Researcher: The target is YbaB, a nucleoid-associated protein from Actinomycetes.

Its sequence, possibly a single domain, is: MDPAQWLADYQERLERVAYSARSASASLAEVGASATSPRGEVTVSVNAGGVLGDVALTPAARKLDVDTLAMLIVSTAREAQRLAGARMAEVMSSYLGESDALHQITSHLPEAVR

The starting 69-residue minibinder is: SPPSVEESNAGFLRANDEFIRQVEEKQREARELKRRLEEIRARGGSEEEFWRVFNAGKAKGEEFLRYLQ

This is the structural model for those sequences.
């Protein structure tokens, strides 16, 4: 292959991968998730990094003992974090496809999400 | 034990940032290779020197392309 042609093709490939990765990064900055306990007592929202942003309780939560409520808050938060991770994986998959680079990136997600 | 969901999400964000940095490094290397090859032609360097530089750069680029597969 002509050196100039190979280099142009290589640079174009790198540009497309860079564009896809940066576009995915921008989309990830907007990704968060929320989850609600099975009976609706607790709703938790998280940002893209899984950091808790809000915990909302309904009047039904007042009927729970404090230990049960604490467990529901923790389990609901974990579900919201899992959903945020799944949405992140979906965004990355749509931009990068099934590349070896994507496998390396997704190795930090919970096994159920991968 | 598996990492927590929060640790996994943070790791994913860091891995994406690291991937971007890797691609940017390869873009810099490709620009430098192009500049180097143009310089060799401009100063009348030998065909042997040109192909040696090109083939070394191409080998590194092909390695990265395999990584992207």
């Amino acid at each position: 292959m002509d050196p100039a042609q190979w280099l142009a093709d290589y640079q174009e490939r790198l540009e497309r991968v860079a564009y896809s990765a940066r576009s995915a990064s921008a989309s990830l900055a907007e990704v968060g998730a929320s989850a609600t306990s099975p009976r609706g007592e607790v709703t938790v929202s998280v940002n893209a990094g899984g950091v808790l942003g809000d915990v909302a309780l309904t009047p039904a939560a007042r009927k729970l003992d404090v230990d049960t409520l604490a467990m529901l808050i923790v389990s609901t938060a974990r579900e919201a974090q899992r959903l945020a991770g799944a949405r992140m994986a979906e965004v990355m998959s749509s931009y990068l496809g099934e590349s070896d680079a994507l496998h390396q990136i997704t190795s930090h997600l919970p096994e159920a999400v991968r | 034990s598996p990492p927590s969901v929060e640790e996994s999400n943070a790791g994913f964000l860091r891995a994406n940032d690291e991937f971007i940095r890797q691609v940017e490094e390869k873009q810099r290397e490709a620009r430098e290779l192009k500049r180097r090859l143009e310089e060799i032609r401009a100063r009348g360097g030998s065909e042997e020197e040109f192909w040696r530089v090109f083939n070394a750069g191409k080998a590194k680029g092909e390695e990265f392309l395999r990584y992207l597969q």

Where does it sit?

Modeller: Its two helices lie along a mostly helical site, running from target W6 and Y10 past V17 and A21 to M88, I105 and the G49 loop. Every structure and binding outcome here is computed rather than measured.

Researcher: What does Q27L do in the binder's first helix?

Modeller: It is predicted to be neutral. Leucine keeps glutamine's contact with target L14 and rests against E15 without the old hydrogen bond. Binder R31 forms a salt bridge with E15, perhaps compensating.

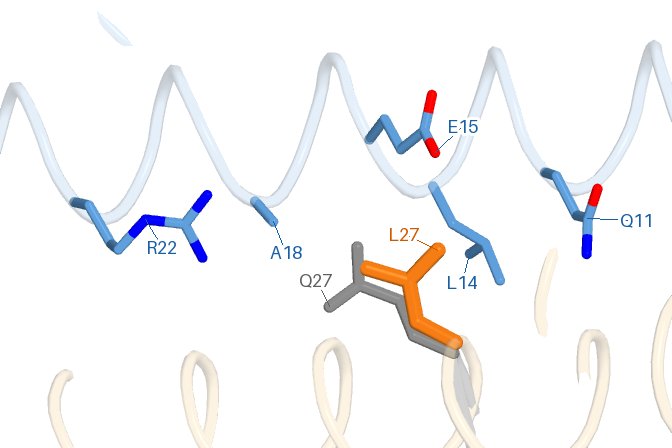
Q27L near target L14 and E15, with the old side chain gray, the new one orange and target residues blue. The close-ups each come from a single predicted structure, whose polar contacts are dashed; only those that persist from model to model count as bonds in the text.

Researcher: And L68K, in the second helix?

Modeller: The modelled interaction is about the same. Leucine only grazes target V17, S99 and D100, and lysine finds no lasting partner, so there may be little to lose.

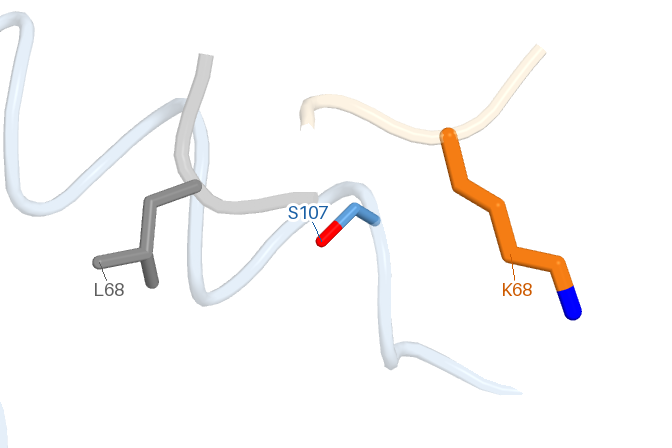
L68K near target S107, with the old binder overlaid on the new pose.

Researcher: What about N9G, in the first helix?

Modeller: The calculation is indifferent. Asparagine lies against target G49 and M88 and hydrogen-bonds to the Q81 backbone, while glycine only skims G49 and M88. New packing elsewhere, including binder L13 on target L28, may offset the loss.

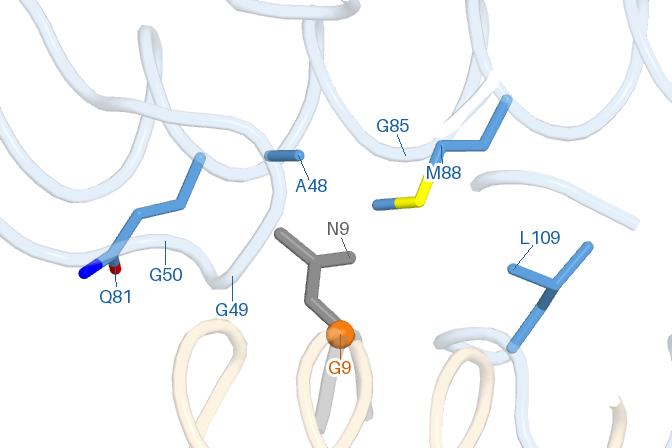
N9G beside target G49, Q81 and M88.

Researcher: How does Y67R fare, near the binder's end?

Modeller: It is predicted to be neutral. Arginine gives up tyrosine's contact with target A101 and hydrogen bond to Q104. Binder E6 gains a hydrogen bond to target Q81, a possible counterweight.

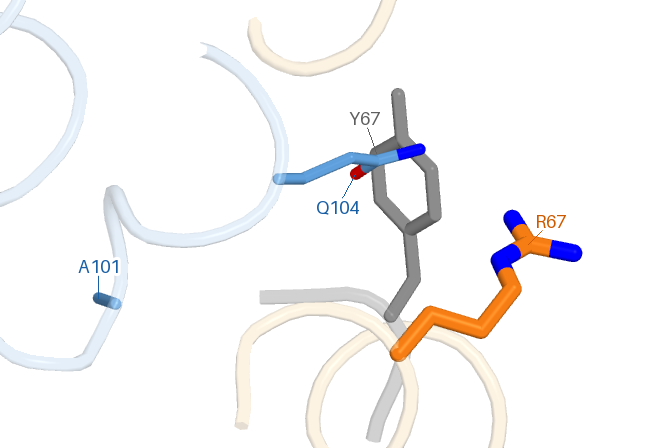
Y67R beside target A101 and Q104.

Researcher: What happens with F19M, midway along the first helix?

Modeller: Predicted binding hardly changes. The ring nestles among target V17, A21, L96, A101 and I105, whereas methionine meets L102 instead. The contacts don't explain why that is tolerated.

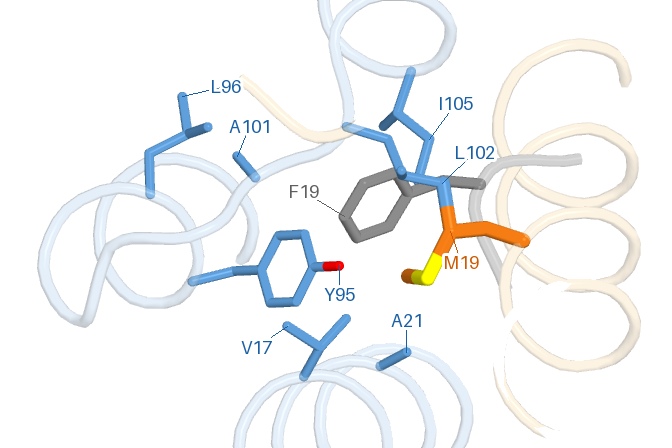
F19M among target V17, A21, L96, A101, L102 and I105.

Researcher: And L13G/G61I, with an edit in each helix?

Modeller: This candidate is neutral in the calculation. Glycine loses leucine's contact with target M88, while isoleucine settles against target W6 and Y10, which binder G61 scarcely reaches. The loss and gain may cancel.

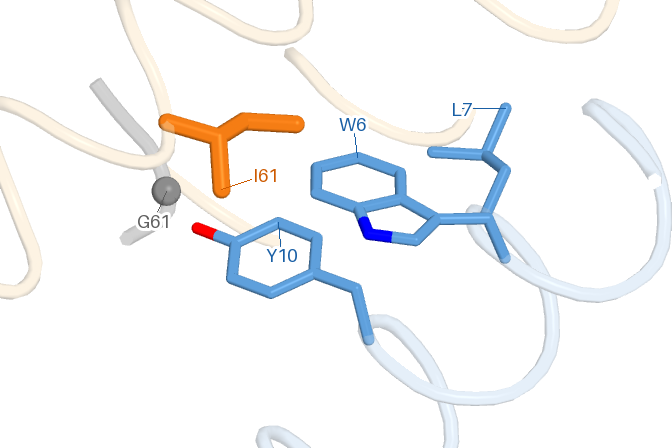
G61I beside target W6, L7 and Y10.

Researcher: What does F19W do?

Modeller: The modelled interaction holds steady. Tryptophan keeps target A101 and I105 but loses V17, A21 and L96. With the methionine result, this suggests the position accepts various large hydrophobic side chains.

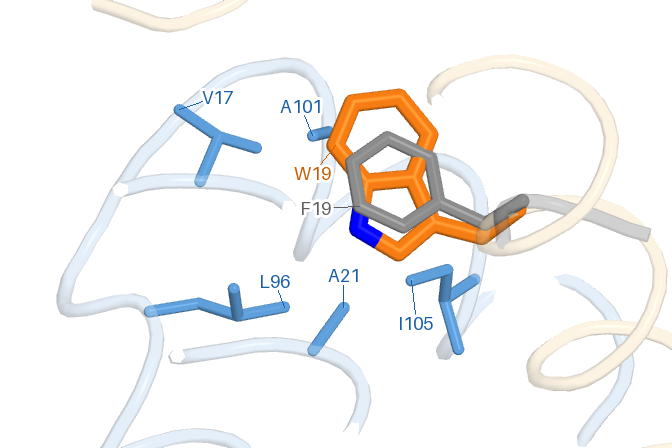
F19W among target V17, A21, L96, A101 and I105.

Researcher: And R66Y, late in the second helix?

Modeller: It is neither favored nor disfavored by the calculation. Both side chains merely brush target D100, so the arginine's charge probably contributes little.

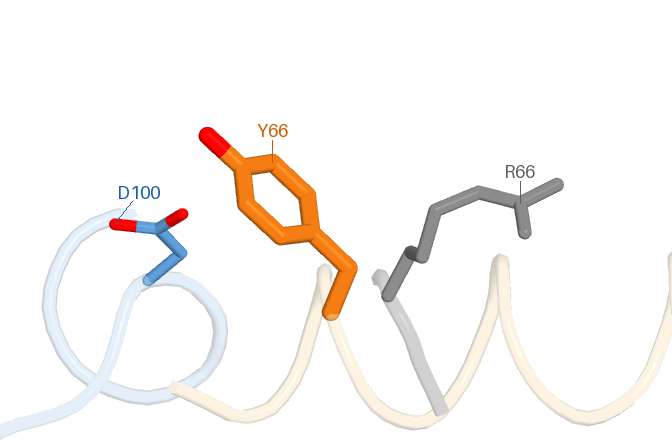
R66Y near target D100.

Researcher: How about N9P/L68I?

Modeller: The pair is predicted to be neutral, so the start remains the best design so far. Proline loses the hydrogen bond to target Q81 but adds A84 and G85 to its contacts with G49 and M88. Isoleucine engages target V17 more fully than leucine. Binder S8 leaves target L109 and P110, possibly offsetting these gains.

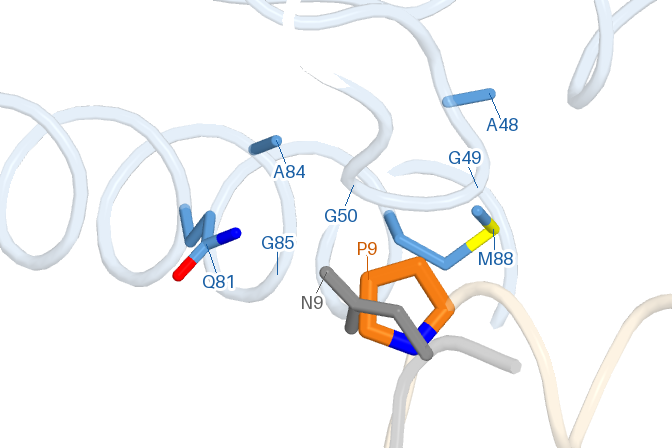
N9P beside target G49, Q81, A84, G85 and M88.

Researcher: What about A10Q, in the first helix?

Modeller: It is predicted to be beneficial and is carried forward. Alanine hardly reaches target G49, while glutamine lies against it, plausibly because a longer polar side chain suits the loop's exposed backbone. Binder E6, L13 and L68 also gain contacts with target G50, L28 and V17, respectively.

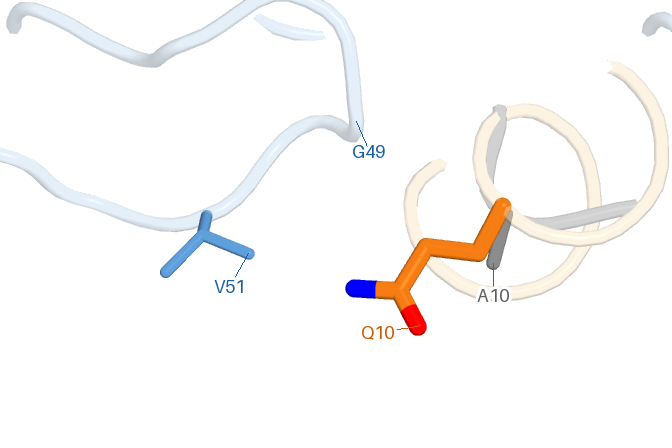
A10Q beside target G49 and V51.

Researcher: On that background, what does G61F/F64L do in the second helix?

Modeller: The modelled interaction gets weaker, and the pair is dropped. Binder F61 meets target W6 and Y10 more fully than glycine, but L64 only grazes target L14, where F64 sits closely. The backbone hydrogen bond from binder Q69 to target D100 also goes. Either added bulk at 61 or lost packing at 64 could be responsible.

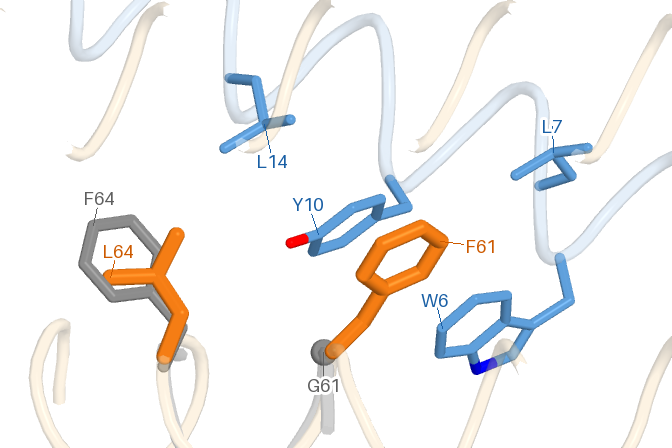
G61F/F64L beside target W6, L7, Y10 and L14.

Researcher: And S8G/V23I, both in the first helix?

Modeller: This candidate is favored by the calculation and becomes the best design so far. Glycine gives up serine's contact with target P110 and just skims H108 and L109. Isoleucine spans target V17 and A18, where valine reaches only A18. Its extra carbon may fill that nonpolar patch better, though neither edit is seen alone.

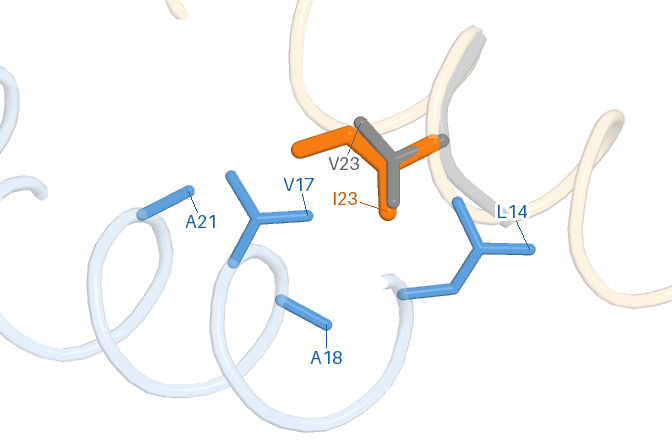
V23I beside target L14, V17, A18 and A21.

Researcher: What comes of adding V5P/F12V, early in that helix?

Modeller: The modelled interaction gets stronger, and both edits are kept. Proline preserves valine's contacts with target Q81 and R82 and may suit the helix's first turn. Binder V12 retains target M88 and L109 but loses the ring's reach to L28, A89, M92, I105 and T106. Meanwhile, binder N16 gains a hydrogen bond to the backbone of target A21. Less bulk might let the helix seat better, but the credit belongs to the pair.

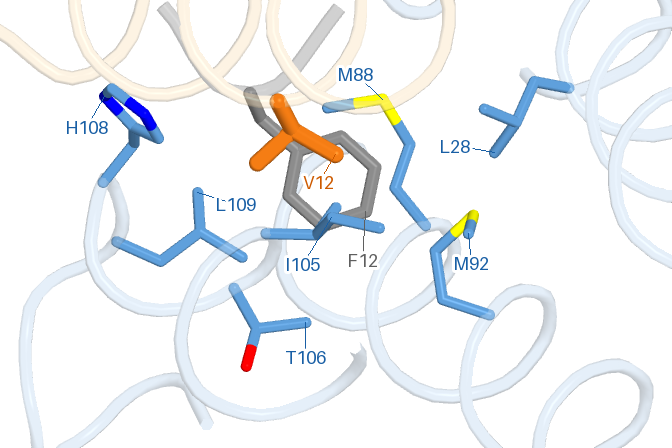
F12V among target L28, M88, M92, I105 and L109.

Researcher: How does A30V/Y67F compare with that design?

Modeller: It is predicted to be neutral and is not kept. Valine touches target Y10 and Q11 as alanine does. Phenylalanine preserves tyrosine's packing against target D100, A101 and Q104 and its backbone hydrogen bond with A101. The hydrogen bond to Q104 disappears, suggesting that the hydroxyl is dispensable.

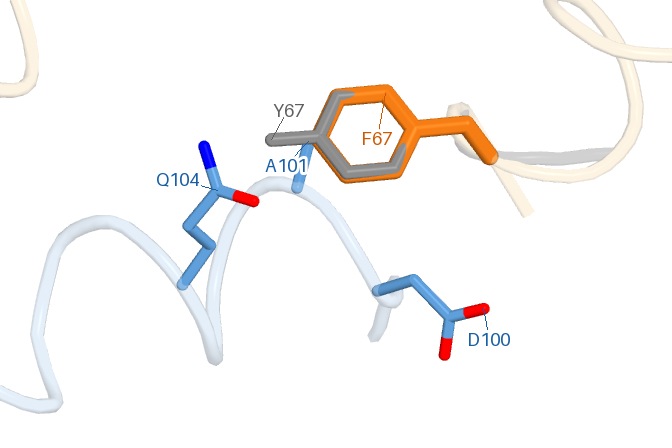
Y67F beside target D100, A101 and Q104.

Researcher: And I20V/R31A, in the first helix?

Modeller: The calculation shows no real preference, so the best design so far stands. The shorter valine keeps target A21 but loses R22, while position 31 only brushes target Q11 either way. Binder N16 gains a hydrogen bond to target S25, perhaps making up the difference.

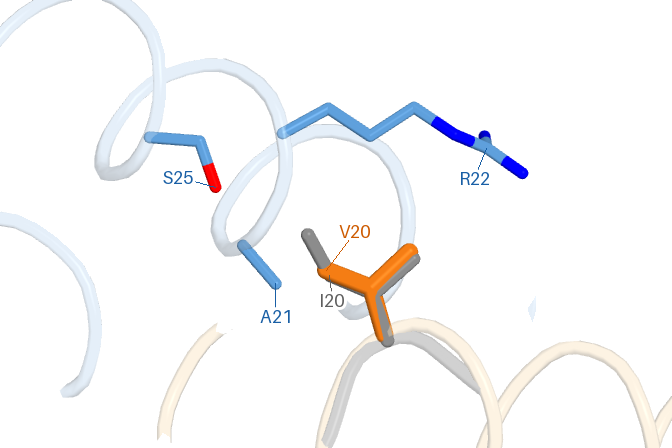
I20V beside target A21, R22 and S25.

Researcher: What does V12E/E62R do?

Modeller: It is predicted to be strongly deleterious and is rejected. Glutamate at 12 keeps target M88 but loses L109, placing a charge in nonpolar surroundings, which is probably costly. In the second helix, arginine loses binder E62's hydrogen bond and close packing with target W6. Binder N9 and Q10 also lose their packing against target G49. The edits' separate effects are unknown.

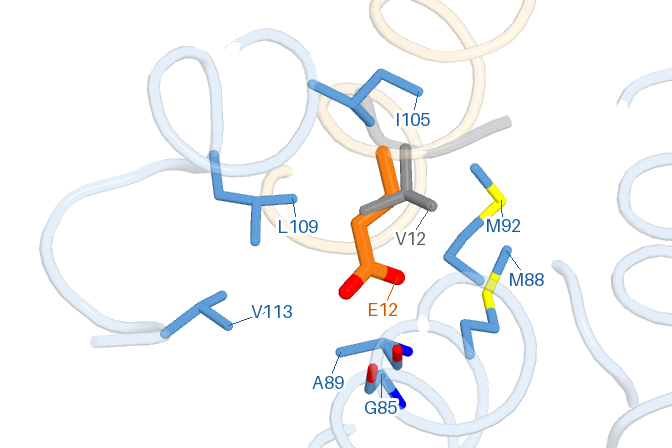
V12E among target M88, M92, I105 and L109.

Researcher: Which design is best overall?

Modeller: The one carrying V5P/S8G/A10Q/F12V/V23I. Its predicted interaction is far stronger than the start's, and its interface is modelled with confidence.

Its sequence is: SPPSPEEGNQGVLRANDEFIRQIEEKQREARELKRRLEEIRARGGSEEEFWRVFNAGKAKGEEFLRYLQ

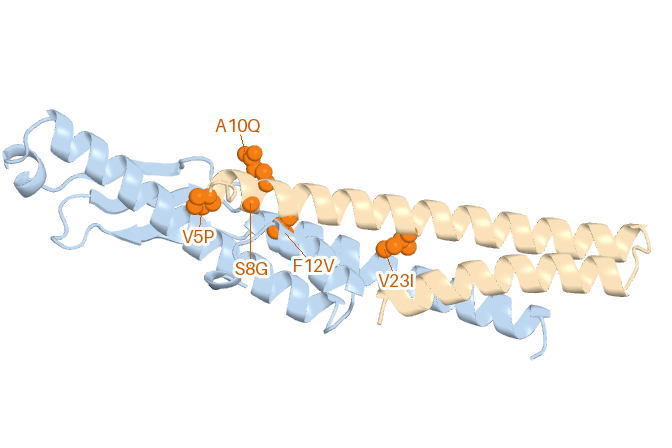
The final complex, with the target pale blue, the binder pale orange and side chains that differ from the start as orange spheres.

Researcher: What does this target want from a binder?

Modeller: The predictions favor a largely hydrophobic face with polar anchors. On the binder's first helix, they favor glutamine at 10 against the target's G49 loop, proline at 5 together with a compact valine at 12, and isoleucine at 23 together with glycine at 8. Position 19 accepts several large hydrophobic side chains. Binder N9, Q10 and N16 hydrogen-bond to the target's backbone, although N9 appears replaceable, and binder E24 pairs with target R22.

On the second helix, binder F50, W51, F54, F64 and L65 cover the target's first helix from P3 to L14. Binder E62 hydrogen-bonds to target W6, while positions 66 to 68 tolerate the changes examined. The predictions disfavor a charge at 12 combined with charge reversal at 62, and moving the aromatic ring from 64 to 61.